The target is a TraR/DksA family transcriptional regulator from Rhizobacter sp.

Target sequence: MSPLTAQQTRSLELLLIEREKQLDAEIASARDATRQRNDARLGDVTDRKEGADQDVTEEVAEAETGRDITELNAVQAARLRLGAGLYGRCLDCAEPIAYARLQAQPAASRCARCQTGHEEKLGQQR

Starting nanobody, numbered sequentially: QVQLVESGGGLVQPGRSLRLSCAASGYKFNRLHIAWYRQAPGKQRELVASINDRSNAMYADSVKGRFTISRDNGKNTVYLQMNSLKPEDTAVYYCNVEDTPYWGQGTQVTVSS

Co-folded model of the target and the binder:
Amino acid sequence: MSPLTAQQTRSLELLLIEREKQLDAEIASARDATRQRNDARLGDVTDRKEGADQDVTEEVAEAETGRDITELNAVQAARLRLGAGLYGRCLDCAEPIAYARLQAQPAASRCARCQTGHEEKLGQQR
Amino acid sequence: QVQLVESGGGLVQPGRSLRLSCAASGYKFNRLHIAWYRQAPGKQRELVASINDRSNAMYADSVKGRFTISRDNGKNTVYLQMNSLKPEDTAVYYCNVEDTPYWGQGTQVTVSS
Repeated sequence: MSPLTAQQTRSLELLLIEREKQLDAEIASARDATRQRNDARLGDVTDRKEGADQDVTEEVAEAETGRDITELNAVQAARLRLGAGLYGRCLDCAEPIAYARLQAQPAASRCARCQTGHEEKLGQQR
Repeated sequence: QVQLVESGGGLVQPGRSLRLSCAASGYKFNRLHIAWYRQAPGKQRELVASINDRSNAMYADSVKGRFTISRDNGKNTVYLQMNSLKPEDTAVYYCNVEDTPYWGQGTQVTVSS
């Protein structure tokens, strides 16, 4: 597997920067929406169906925000690896991560093989 | 849940050495990928070194050749040996389980003549 070229790395850095901005905005928007729903519950909201719909909406929004926060942490970690000169190397085996994999998942910290092994280890903890 | 506690920081003169410790608890330590980060006042946090579950290490360019990361699975501890310290190494040092949002309080390293 070939190491990333400087141009490939710069291109992926731009993807990471843009994704970070998107996630920051989505998380901020989700927090504003939660505040507005909470304000509506404290107001004159008497329809039980509306309350139940808001509860389901809140559960979905919390799950989506949790995934966004998890991805934001991974994106930020990838940018830190860029600054350290370690971006594009698998944390498990130290081999270059395929460029195509990084194009699809710029925050990836493991090559595809090691990612599968990592997920199996996490599953075994259950 | 993982709890990480950093220790071993201090005030040292340039050219001296320190050894930082990161003690982990509440998790299966031998499966963790652990990294040291540092943050100087007014600067972004930066990755210093990482060590995977097989004790393979990677280092930031700024510390390569001077710092060594290691792990002792029997003590659930990761170490950062910092040799040939320079004033630019002054920072709060944090350990972190890879890609998680949880940070400890850190340990201060100050390198000053």

All structures and outcomes here are computed predictions, untested by experiment.

## Candidate 1

What does Y27->L + Y59->F, in the binder's CDR1 and CDR2, do to the starting design?

Computed binding goes down. Y27 has no stable contact and Y59 only grazes target A84 and L86, yet the candidate cannot be placed reliably. These contacts do not explain the loss.

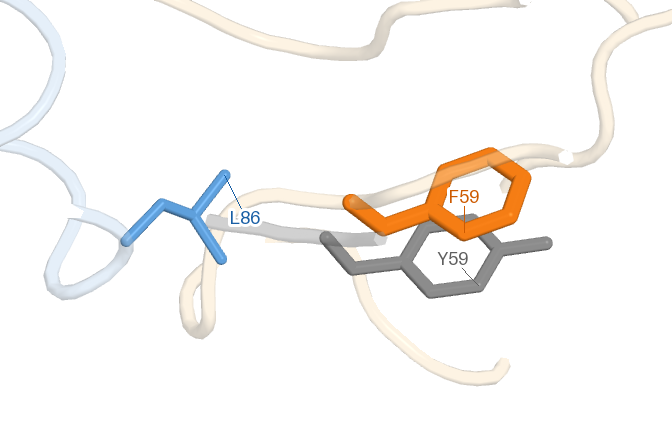
Y59->F beside target L86, with the old side chain gray, the new one orange and target residues blue. Throughout, dashed lines are the polar contacts of just the one model drawn; the text follows the consensus of the predictions, so the two can differ.

## Candidate 2

How does D53->S in CDR2 fare?

It is expected to be a weaker binder. D53 sits near the like-charged target D92 but forms a salt bridge with target K121. Neutral serine removes both effects, and the binding mode becomes uncertain, suggesting that the bridge outweighs the repulsion in this design.

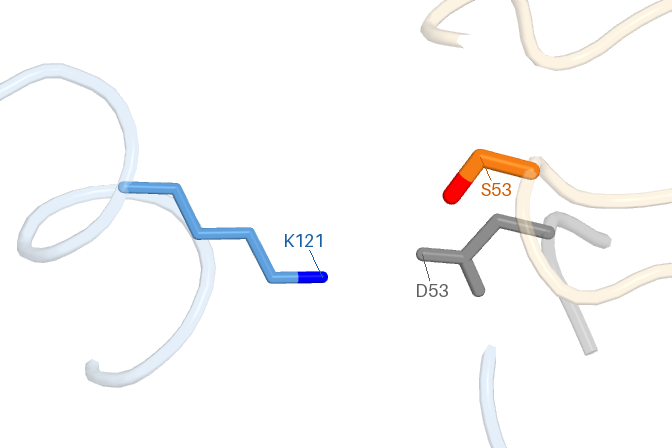
D53->S with target K121.

## Candidate 3

What follows from R31->I + R54->W + E98->Y + D99->Y, spanning all three CDRs?

The candidate comes out behind in the prediction, with no dependable placement. Four charges disappear, including R31, which hydrogen-bonds to the target K121 backbone, and D99, which bonds to target S109. Lost polar contacts or added bulk could be responsible.

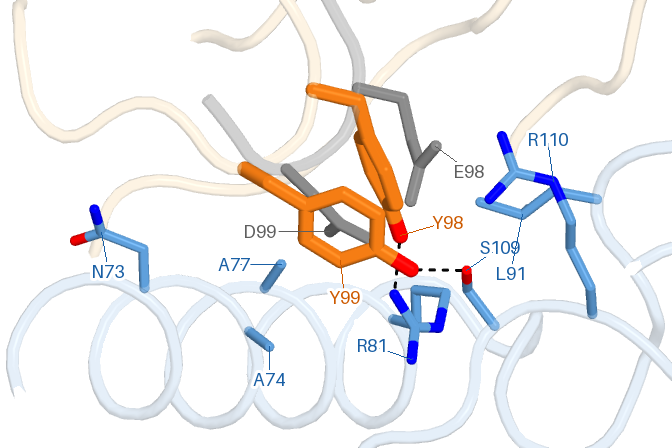
E98->Y + D99->Y with target N73, A74, A77, R81, L91, S109 and R110.

## Candidate 4

Does M58->L in CDR2 change the prediction?

Yes, it scores below the working design. M58 rests against target L86 and L91. Leucine is also hydrophobic, but branched and less flexible, and may fit poorly in this setting. The predicted complex is too uncertain to tell.

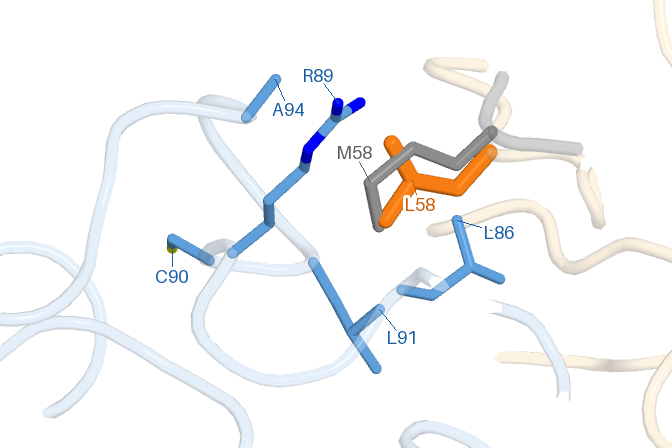
M58->L with target L86, R89, C90, L91 and A94.

## Candidate 5

What happens with N52->R in CDR2?

Predicted binding drops. N52 hydrogen-bonds to the backbone of target L91 and D92, while the arginine version has no clear docking position. A site so close to the target's main chain may lack room for a long side chain.

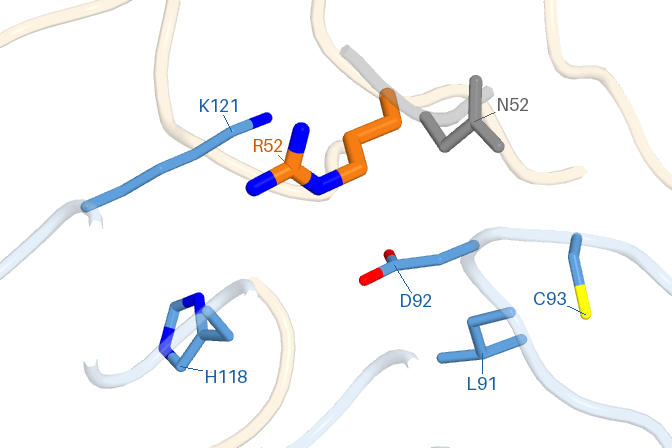
N52->R with target L91, D92, C93, H118 and K121.

## Candidate 6

Where does N56->A + D99->G, in CDR2 and CDR3, land?

It falls behind in the prediction, its placement unresolved. N56 only brushes target D92, whereas D99 hydrogen-bonds to target S109. Glycine forfeits that bond and may loosen the loop, though the two substitutions cannot be separated.

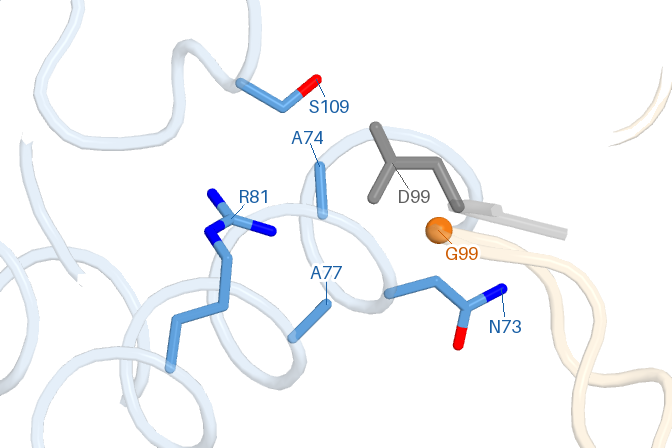
D99->G with target N73, A74, A77, R81 and S109.

## Candidate 7

What about D53->E + P101->K, in CDR2 and CDR3?

A weaker binder is expected, and no reliable complex emerges. Glutamate keeps the charge that pairs with target K121 but lengthens its reach. Lysine replaces a rigid proline lying lightly against target N73. Either could disturb the fit.

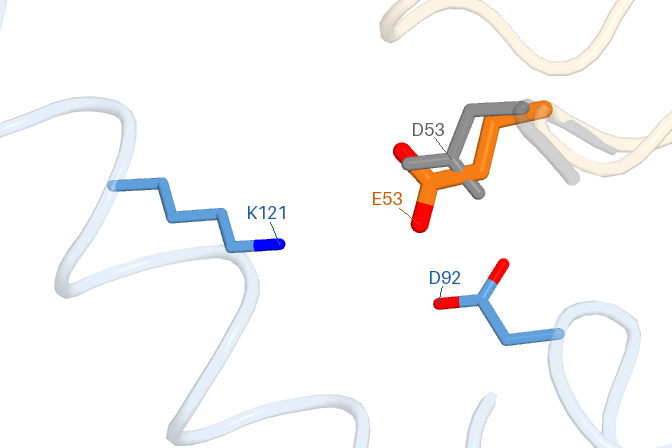
D53->E with target D92 and K121.

## Candidate 8

How does Y59->D in CDR2 compare?

Computed binding goes up, and this becomes the working design. Tyrosine skims target A84 and L86, and aspartate skims only L86. No new bond at this position accounts for the gain.

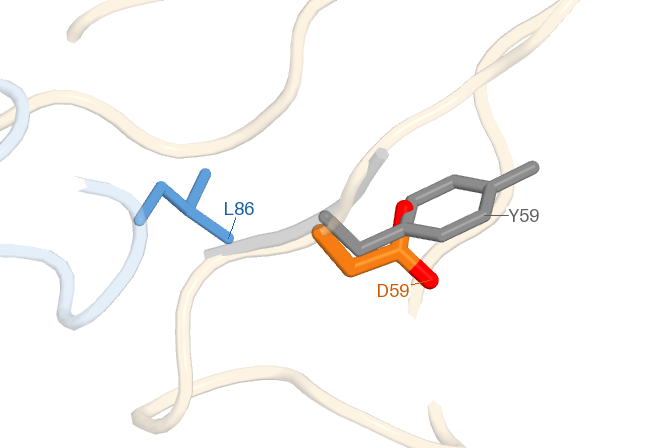
Y59->D with target L86.

## Candidate 9

What does D99->N in CDR3 do?

Predicted binding stays about level, so D99 remains. In the working design it lies against target A74, while asparagine hydrogen-bonds to target R81 and S109. The new bonds bring no net benefit, and the negative charge appears dispensable.

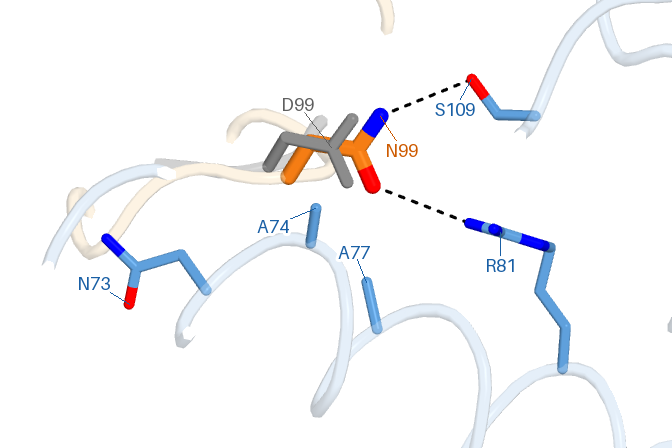
D99->N with target N73, A74, A77, R81 and S109.

## Candidate 10

And N56->H in CDR2?

The prediction is essentially unchanged, and the substitution is not kept. Histidine turns a glancing contact with target D92 into a hydrogen bond to its backbone. Elsewhere, binder R31 loses contact with target Q125, and binder K64 no longer sits near the like-charged target R89. These effects may cancel.

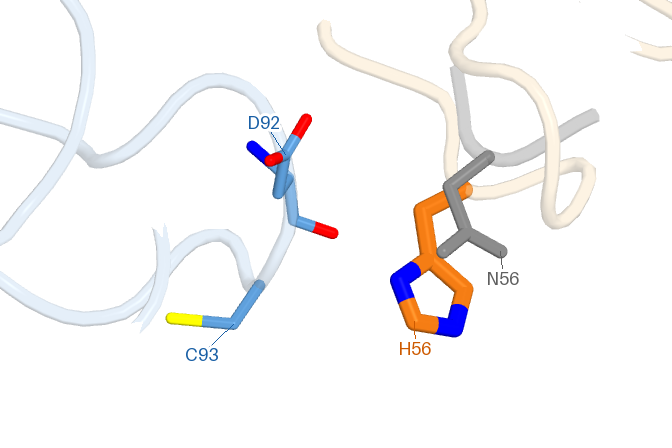
N56->H with target D92 and C93.

## Candidate 11

How does S50->A + R54->I + E98->Q + D99->P, in CDR2 and CDR3, perform?

It comes out far behind in the prediction and cannot be docked with confidence. Beforehand, S50 and E98 touch target L91, R54 lies near target K121, and D99 meets target A74. Proline could distort CDR3, but no single substitution can be blamed.

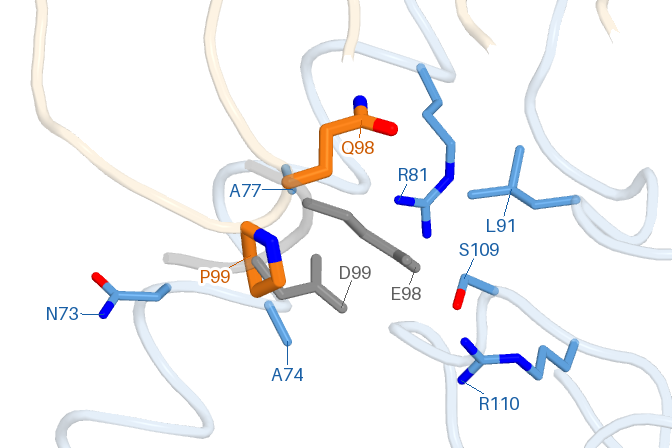
D99->P + E98->Q with target N73, A74, A77, R81, L91, S109 and R110.

## Candidate 12

What comes of K28->T + R31->L + M58->V + P101->S, across the three CDRs?

Computed binding goes down sharply, leaving the binder's position uncertain. K28 and R31 both contact target Q125, M58 covers target L86, R89 and L91, and P101 meets target N73. Shortening several contacting side chains together may remove too much of the interface.

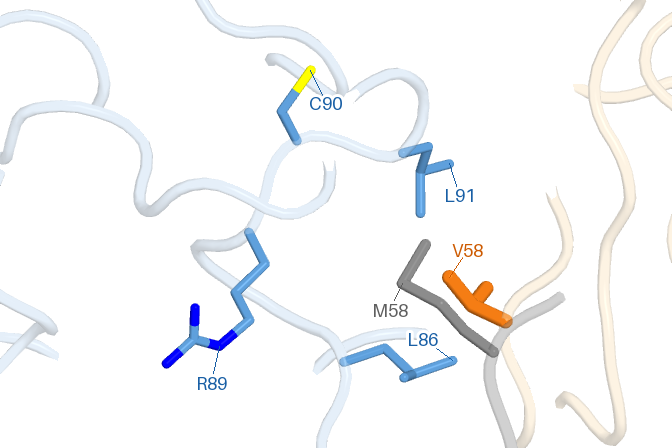
M58->V with target L86, R89, C90 and L91.

## Candidate 13

What is the effect of R31->N + N56->V, in CDR1 and CDR2?

The candidate is expected to be a stronger binder and becomes the working design. R31's packing against target Q125 gives way to light contact with target K121 and Q125, while V56 grazes target D92 and A94. Binder K64 also loses its proximity to target R89. Reduced repulsion may help, though the same relief accompanies no gain in candidate 10.

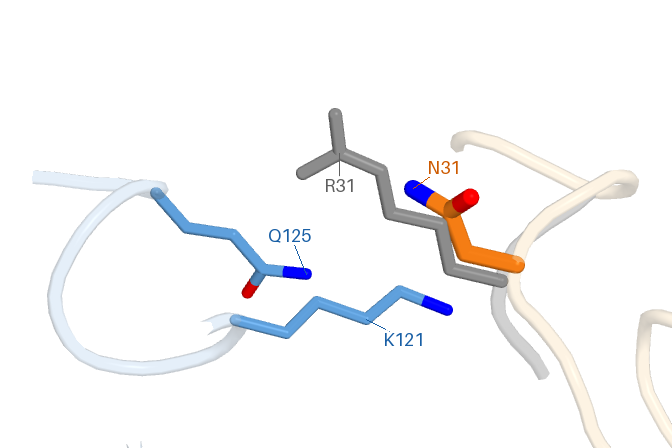
R31->N with target K121 and Q125.

## Candidate 14

How does N52->S in CDR2 turn out?

It scores above the working design in the prediction and replaces it. Asparagine's bonds to the backbone of target L91 and D92 give way to serine nestling against D92. Binder V56 gains packing with target C93, and M58 with target A94. The smaller residue probably lets the loop settle closer, consistent with arginine's result.

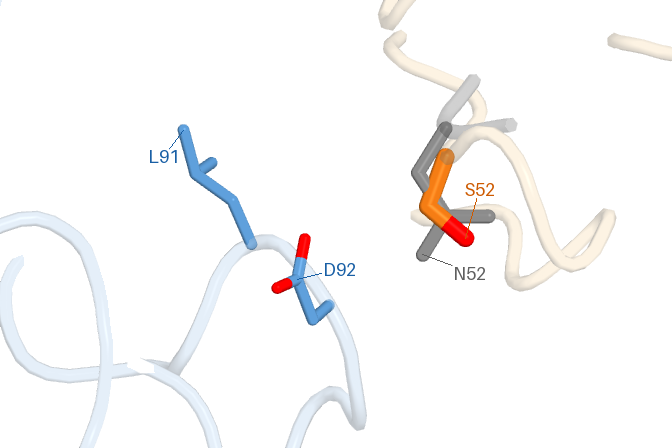
N52->S with target L91 and D92.

## Candidate 15

What does L32->Y + H33->V + M58->L + D59->I, in CDR1 and CDR2, bring?

Computed binding rises, and all four are carried forward. L32 has no lasting contact, but tyrosine lies against target H118 and L122 and hydrogen-bonds to target Q125. V33 retains target L91, L58 retains target L86, R89, L91 and A94, and I59 still just reaches L86. Tyrosine is a plausible contributor, though never tested alone. M58->L, unfavorable in candidate 4, is accommodated in this context.

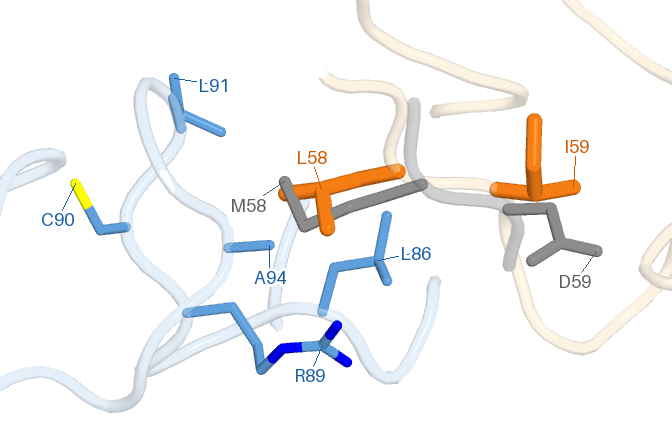
M58->L + D59->I with target L86, R89, C90, L91 and A94.

## Candidate 16

Where does N31->F + D53->S + R54->K + E98->V, across the three CDRs, stand?

It roughly ties in the prediction, so the working design stays. F31 remains peripheral, and S53 and K54 hold no stable contacts. The salt bridges from D53 to target K121 and E98 to target R110 vanish, but binder D99 takes over R110. That exchange, and relief of repulsion with target D92, may compensate. Unlike in candidate 2, S53 is tolerated.

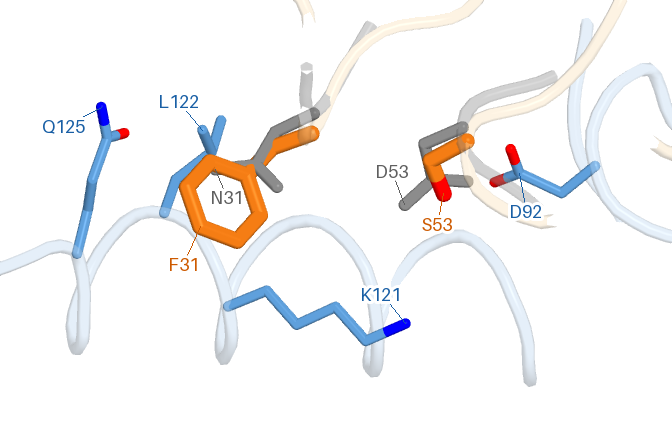
N31->F + D53->S with target D92, K121, L122 and Q125.

## What the predictions favor

The best design is candidate 15, which has a confidently modelled interface and is predicted to bind far better than the start.

Final sequence: QVQLVESGGGLVQPGRSLRLSCAASGYKFNNYVIAWYRQAPGKQRELVASISDRSVALIADSVKGRFTISRDNGKNTVYLQMNSLKPEDTAVYYCNVEDTPYWGQGTQVTVSS

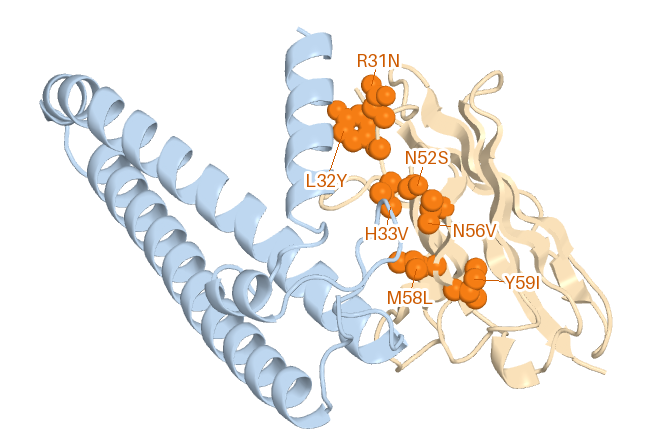
The whole final complex, with the target pale blue, the binder pale orange and side chains that differ from the start as orange spheres.

The predictions favor hydrophobic cover for target L80, A84, L86 and L91, supplied by binder V33, L58 and framework residues Y37, L47 and A60. Binder D61 adds a backbone hydrogen bond to target A84. The framework contacts are never varied, so their importance is inferred.

Against target D92 and C93, the preferred arrangement is a small polar residue at binder position 52, where the final serine bonds to the D92 backbone, with valine at 56. Tyrosine at 32 suits target H118, L122 and Q125, offering both a ring and a hydroxyl. Acidic residues at 53 and 98 complement target K121 and R110, although those pairings can be traded in a suitable context.

The predictions argue against arginine at 52 and warrant caution with combinations that strip several contacts or put glycine, proline or tyrosine at 99. An extra hydrogen bond does not guarantee better computed binding, and results at 53 and 58 depend on the surrounding sequence.